# Fitting a nanobody to a halobacterial output domain

How can a binder cover a hydrophobic patch while satisfying the polar groups around it? That is the problem posed by this site on a halobacterial output domain-containing protein from Halorubellaceae. Its strands and flanking helices display aliphatic and aromatic side chains beside amides and carboxylates, which are costly to bury without hydrogen-bond partners.

Target sequence: MTLSSLPDRPLTGGEVQALNDQENELSVAPANYVPEQDRVYAVYFVRSDRGHAVVFDADAAAWTVLEAVDDSVDGAFGVLQDAVSEWAETAEFDDEFVEGETTVDFDDPDAVVEDLDAR

Starting nanobody: QVQLVESGGGLVQAGGSLRLSCAASGRTLGLFDMGWFRQAPGKEREIVGAIHGALGTTYYADSVRGRVTISRDYAQNTVYLQMNSLKPEDTAVYYCAARKPWGVGISLRPEEYDYWGQGTQVTVSS

Co-folded model of the target and the binder:
Amino acid sequence: MTLSSLPDRPLTGGEVQALNDQENELSVAPANYVPEQDRVYAVYFVRSDRGHAVVFDADAAAWTVLEAVDDSVDGAFGVLQDAVSEWAETAEFDDEFVEGETTVDFDDPDAVVEDLDAR
Amino acid sequence: QVQLVESGGGLVQAGGSLRLSCAASGRTLGLFDMGWFRQAPGKEREIVGAIHGALGTTYYADSVRGRVTISRDYAQNTVYLQMNSLKPEDTAVYYCAARKPWGVGISLRPEEYDYWGQGTQVTVSS
């Protein structure tokens, strides 16, 4: 369930954009965003026929798959959105995970794809 | 690649309401940011409102704020623009546009949108 290719902290908006700009088949978008921190605690990863909603679990200090769905189903993205909305009702967005630097270095375009495939 | 088709335009009396639809094919709308733009005769194309496809946050231009609502139907892959309290000044061709996911922000500028529909005419009579 844990995605080891992501840092043990929430992502910045810039890091989500960097993941989306990788030369792979993933489309990446923020699913939850705390503007005052510039932190994203949930992310959608979508490719050809499958989507994942991935969330930062503050207790584990790790990213985990919240929900996955085959994109061949109409409204599949809505399933991911509903899952994130429900998760957000009890999630913690404490600034204790906010680091001083917002450096992005996703230099392996296959790393997240491989983590998602294991799921 | 995304193909967009607007519908729902027509003639309506001032004070009336109209719902425009933007049906998409090719890819899901859920990740794409969506914008509604309009162009009146002799004027430049202007933003009406936009929705961040993934976050669901919305923006509405001041000229329409409080009178329009953007919503989505993921099952039908369709985005709607509900317009209420219509005025003759709202007469224009209305376009939907889509933009590849782009961080946490929403674009208000037409040149940043990658895909466009052909438009639907809205005419508001006094």
């Amino acid at each position: 369930m844990t995605l080891s290719s992501l840092p043990d902290r929430p992502l910045t908006g810039g890091e989500v954009q960097a993941l989306n700009d990788q030369e792979n088949e993933l489309s990446v978008a923020p699913a939850n965003y705390v503007p005052e921190q510039d932190r994203v605690y949930a992310v959608y990863f979508v490719r050809s026929d499958r989507g994942h909603a991935v969330v930062f679990d503050a207790d584990a200090a790790a990213w985990t798959v919240l929900e996955a769905v085959d994109d061949s189903v109409d409204g599949a993205f809505g399933v991911l959105q509903d899952a994130v909305s429900e998760w957000a009702e009890t999630a913690e967005f404490d600034d204790e995970f906010v680091e001083g630097e917002t450096t992005v270095d996703f230099d392996d375009p296959d790393a997240v794809v491989e983590d998602l495939d294991a799921r | 690649q995304v193909q967009l088709v607007e519908s729902g335009g027509g003639l309506v009396q001032a004070g009336g309401s109209l719902r425009l639809s933007c049906a998409a094919s090719g890819r899901t709308l859920g990740l794409f940011d969506m914008g509604w733009f309009r162009q009146a005769p002799g004027k430049e194309r202007e933003i009406v409102g936009a929705i961040h496809g993934a976050l669901g946050t919305t923006y509405y231009a001041d000229s329409v704020r409080g009178r329009v609502t953007i919503s989505r139907d993921y099952a039908q892959n369709t985005v709607y623009l509900q317009m209420n309290s219509l005025k003759p000044e709202d007469t224009a061709v209305y376009y939907c546009a889509a933009r590849k996911p782009w961080g946490v922000g929403i674009s208000l500028r037409p040149e940043e949108y990658d895909y466009w529909g052909q438009g639907t005419q809205v005419t508001v009579s006094s």

All structures and binding outcomes here are in silico predictions, not measurements. Residues are numbered sequentially along each chain, without an antibody numbering scheme.

At the start, the binder's CDR1 places L31 against target S27, V46 and F77. In CDR2, H52 meets target P30, A54 meets target Y44, and L55 lies along the target strand from P30 to Y33. In CDR3, W102 rests on target Q17, and V104 on target P30 and Y33. Framework residue Y74 reaches the target helix bearing F77 and Q81.

## 1. L31S + V104G

With these replacements in CDR1 and CDR3, predicted binding is far weaker than for the starting design, which remains the running best. Serine is small and polar, and glycine has no side chain, so both probably give up hydrophobic contact with the target's strands. The variant has no reliable placement on the target, and the two effects cannot be separated.

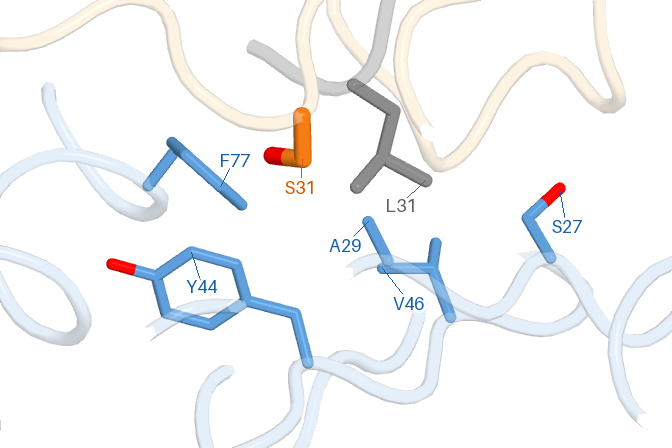
L31S beside target S27, V46 and F77, with the old side chain gray, the new one orange and target residues blue. Dashes in these pictures mark polar contacts in a single prediction; some don't hold up in repeat predictions, and the text doesn't count them.

## 2. G53F + A54Y + L55K

Rewriting this stretch of CDR2 gives a much poorer predicted binder, with no convincing binding mode. Binder G53 and A54 are small residues near target F77 and Y44, respectively, where rings may not fit. Lysine also brings a charge to the strand that L55 covers. Any of these could be responsible.

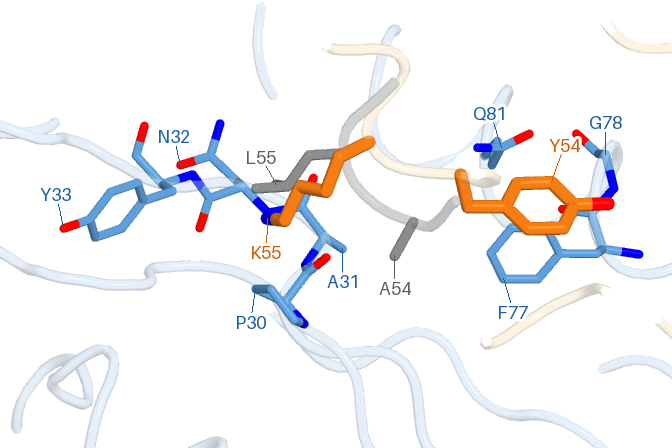
A54Y + L55K laid onto the earlier design's pose, near target P30, Y33, F77 and Q81.

## 3. K100R

Predicted affinity increases with this CDR3 replacement, and the variant becomes the running best. The lysine only brushes target N20, and the arginine makes no lasting contact, so local interactions do not explain the result.

The new contacts appear in CDR1. Binder R27 forms a salt bridge with target D71 and a hydrogen bond to the backbone of target S48, while binder L31 now reaches target Y44. The replacement may act indirectly, by changing how the loops sit.

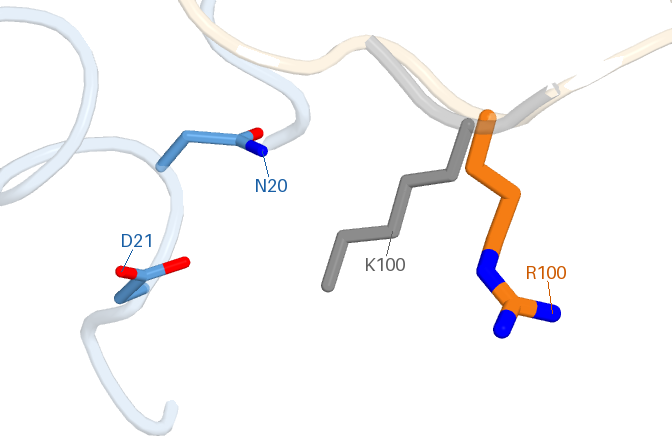
K100R with target N20 and D21.

## 4. A54V + L55M + V104W

Changing CDR2 and CDR3 together makes predicted binding much weaker, and no dependable complex emerges. In the running best, binder A54 touches target Y44, and binder V104 nestles among target G13, P30 and Y33. All the new side chains are still hydrophobic, which suggests a problem of size or shape.

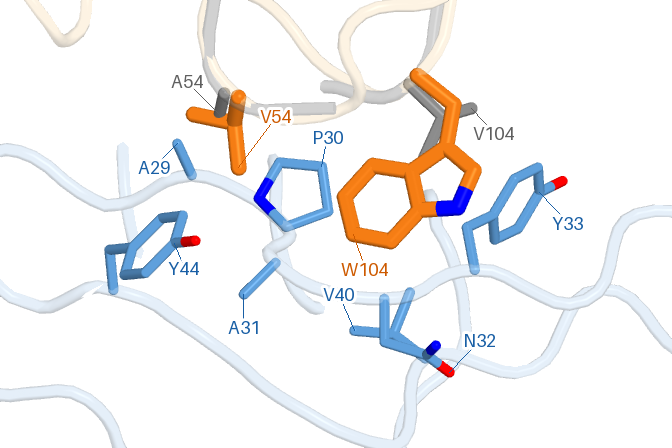
A54V + V104W overlaid on the earlier design's pose, with target P30, Y33, V40 and Y44.

## 5. W102F + G103I

This CDR3 variant is a far poorer predicted binder than the running best. Its position on the target is uncertain. Phenylalanine shrinks the ring that lies on target Q17, while isoleucine adds bulk where glycine skims target Q17 and P30. Glycine also permits backbone angles that isoleucine resists, so the loop may be distorted.

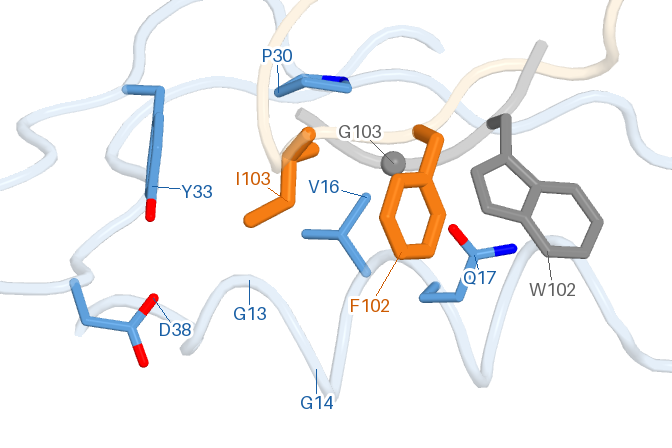
W102F + G103I near target V16, Q17, P30 and Y33.

## 6. T28N + L29Y + L31Y

Predicted binding is stronger with these CDR1 replacements, which join K100R in the running best. Binder Y31 keeps leucine's contacts with target Y44, V46 and F77 and extends to target A29 and L80. Binder N28 leans on target V46, whereas threonine has no steady partner. Position 29 stays out of regular contact, and binder R27 gains a salt bridge with target D49.

A broad ring plausibly covers this hydrophobic patch more fully than leucine does, although the gain belongs to the replacements as a group.

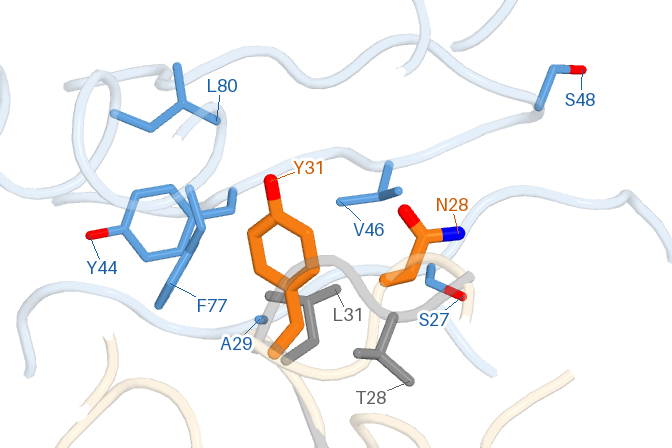
T28N + L31Y with target A29, Y44, V46, F77 and L80.

## 7. Y31G + V104L

Predicted affinity decreases sharply for this pair, which yields no trustworthy bound structure. Glycine removes the CDR1 ring that spans the patch around target Y44 and F77. In CDR3, leucine is longer than valine and branches differently, so it may sit badly against target P30 and Y33.

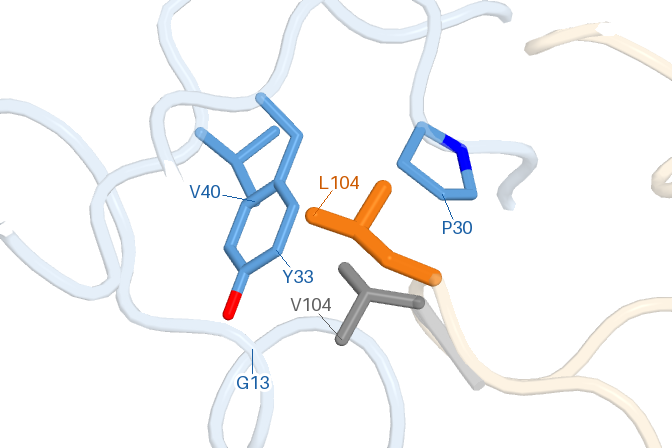
V104L placed on the earlier design's pose, among target G13, P30, Y33 and V40.

## 8. Y31L + A54F

Restoring leucine in CDR1 while adding a ring in CDR2 produces a much poorer predicted binder. No clear binding mode is available to inspect. Earlier running bests accommodate L31, so suspicion falls on F54, which may crowd target A29 and Y44 where alanine fits. The variant does not isolate that effect.

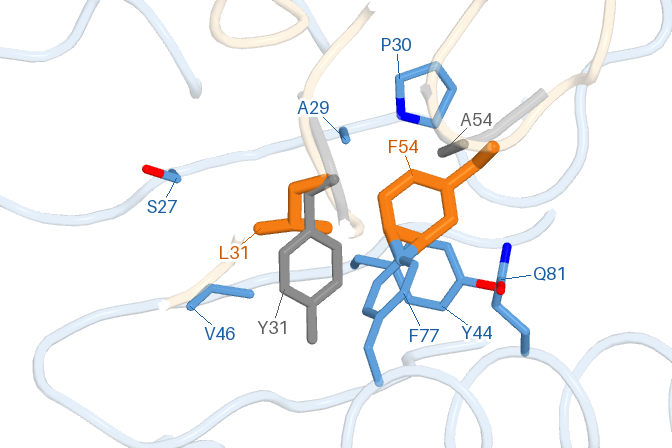
Y31L + A54F beside target A29, Y44, V46 and F77.

## 9. W102Q

This single CDR3 replacement leaves predicted binding far weaker. Tryptophan lies against target Q17 and D21 and makes a backbone hydrogen bond with target N20, whereas glutamine only grazes them. New hydrogen bonds from binder Y31 to target S27 and from binder Y74 to target Q81 do not compensate. Even a polar helix offers methylene groups to pack against, and a large, flat ring probably uses them better than a flexible amide can.

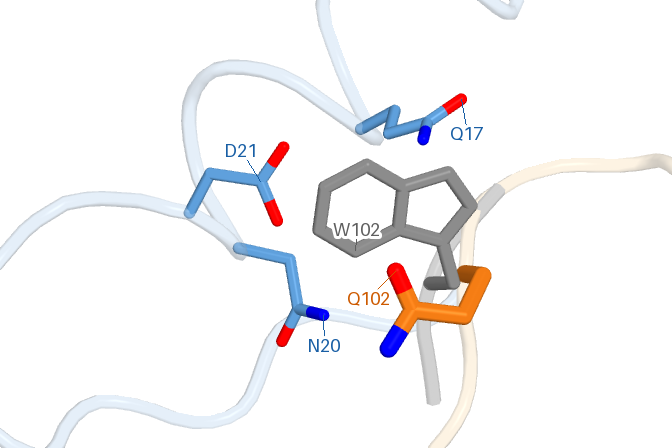
W102Q with target Q17, N20 and D21.

## 10. Y31F + R100D + G103R

Together these replacements greatly decrease predicted affinity, and the binder cannot be placed with confidence. CDR1 loses a hydroxyl, while CDR3 reverses a charge near target N20 and gains a long side chain near target V16 and Q17. Repulsion from the acidic target and crowding at binder position 103 are both possible causes.

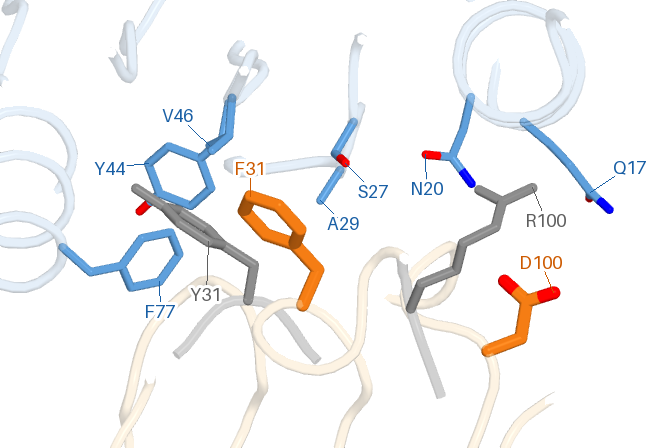
Y31F + R100D near target N20, Y44, V46 and F77.

## 11. V104A

Trimming this CDR3 side chain makes the variant a far poorer predicted binder, without a credible bound arrangement. Here the cause is a single position. Valine contacts target G13, P30 and Y33, and alanine is probably too short to fill that space. The result suggests that this small hydrophobic contact anchors the loop.

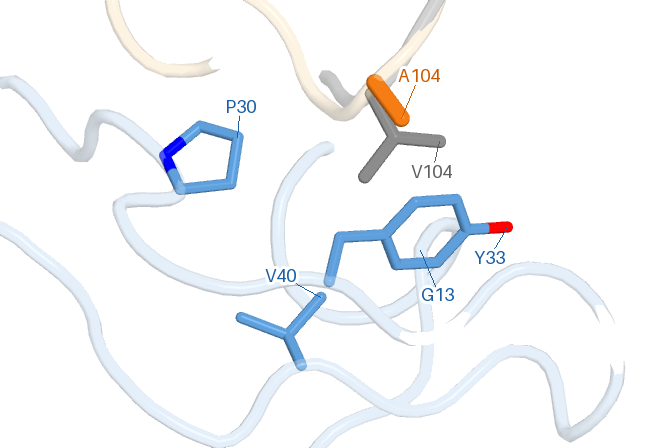
V104A superimposed on the earlier design's pose, with target G13, P30, Y33 and V40.

## 12. N28V + R100S + P101F

Predicted binding is much weaker after these changes to CDR1 and CDR3. In the running best, binder N28 touches target V46 and binder P101 touches target A29, but the variant's contacts cannot be assigned. Exchanging proline for phenylalanine both frees the backbone and adds bulk, which could reshape CDR3. The other replacements may contribute too.

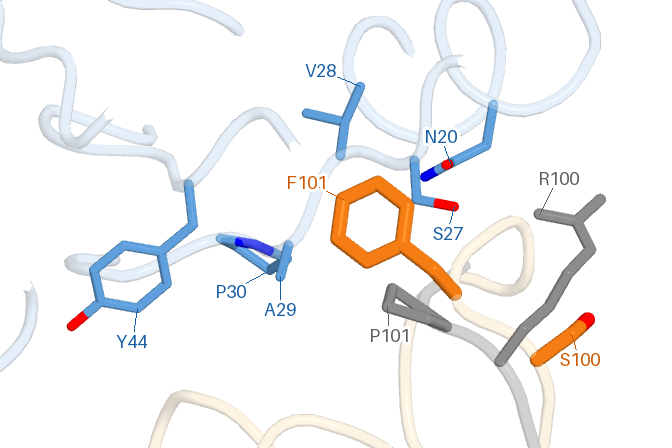
R100S + P101F laid onto the earlier design's pose, near target N20, S27, A29 and P30.

## 13. R27G + R100L + G103Q

A large decrease in predicted affinity follows these replacements, with no well-defined complex. CDR1 loses the arginine that pairs with target D49. CDR3 loses a positive charge and acquires a side chain where glycine passes close to target V16, Q17 and P30. Lost attraction, crowding or both could account for the outcome.

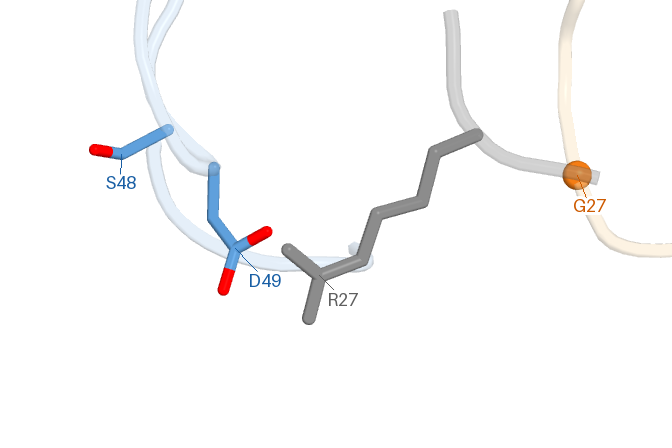
R27G overlaid on the earlier design's pose, beside target S48 and D49.

## 14. G30N + I106V

This variant is a better predicted binder, and both replacements are carried forward. In CDR1, N30 settles against target F77, which glycine hardly reaches. In CDR3, neither residue at position 106 holds a steady target contact. Fuller coverage of target F77 is the visible explanation, but an indirect effect of binder V106 cannot be excluded.

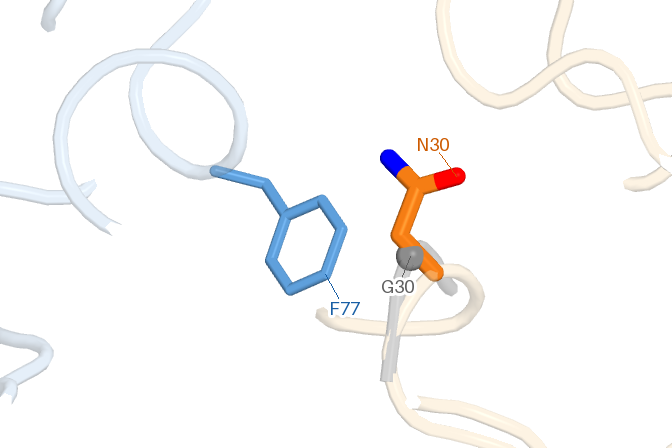
G30N next to target F77.

## 15. W102F

On its own, this CDR3 replacement decreases predicted affinity, so the running best keeps tryptophan. Phenylalanine still rests on target Q17, but the hydrogen bond to target D21 and the backbone hydrogen bond with target N20 disappear. Tryptophan's indole NH can donate to a carboxylate, which a phenyl ring cannot do. Taken with W102Q, this suggests that the site rewards a ring and a donor in the same side chain.

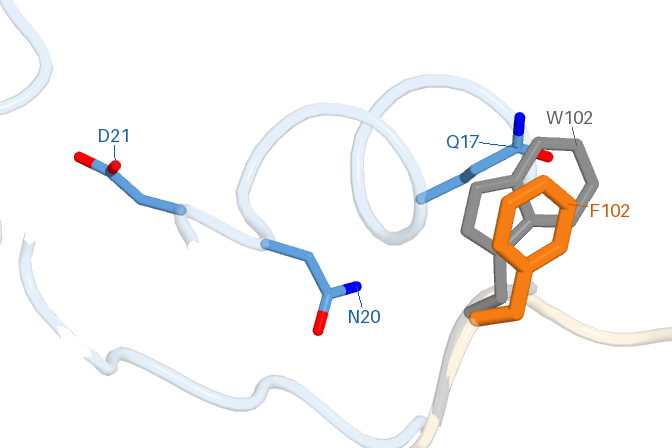
W102F with target Q17, N20 and D21.

## What the target wants from a binder

The overall best design carries T28N + L29Y + G30N + L31Y + K100R + I106V. Its predicted binding is far stronger than that of the starting nanobody, although confidence in the modelled interface is only moderate.

Final sequence: QVQLVESGGGLVQAGGSLRLSCAASGRNYNYFDMGWFRQAPGKEREIVGAIHGALGTTYYADSVRGRVTISRDYAQNTVYLQMNSLKPEDTAVYYCAARRPWGVGVSLRPEEYDYWGQGTQVTVSS

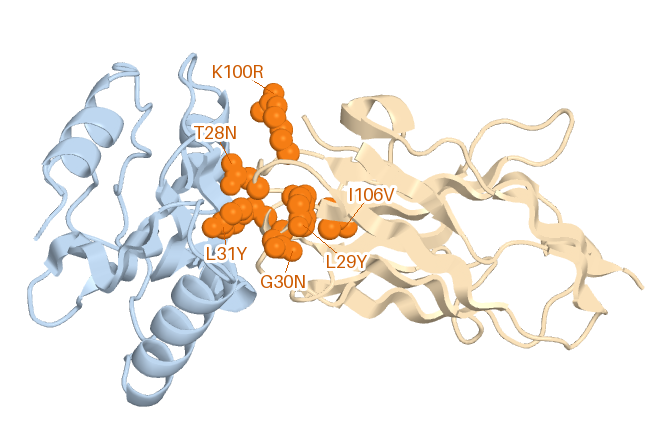
The final complex, with the target pale blue, the binder pale orange and side chains that differ from the start as orange spheres.

The predictions most clearly favor keeping binder W102 and V104, both tested by single replacements. Position 102 calls for a large aromatic donor against target Q17, N20 and D21. Position 104 calls for a compact, branched hydrophobe against target G13, P30 and Y33. Alanine appears too small there, while larger residues fare poorly but appear only in combinations.

In CDR1, where the evidence comes from grouped replacements, the predictions favor Y31 across target A29, Y44, V46 and F77. Binder N28 and N30 extend that coverage, and R27 offers a positive charge to target D49 or D71. Elsewhere the favored binder retains a small A54 against target Y44, with H52, L55 and P101 along the strands and framework Y74 on target F77.

The predictions argue against shrinking binder W102 or V104 and, more tentatively, against stripping the side chain from position 31 or adding bulk at A54 and G103. They favor hydrophobic side chains sized to the central patch, with hydrogen-bond donors and positive charge facing its acidic edges.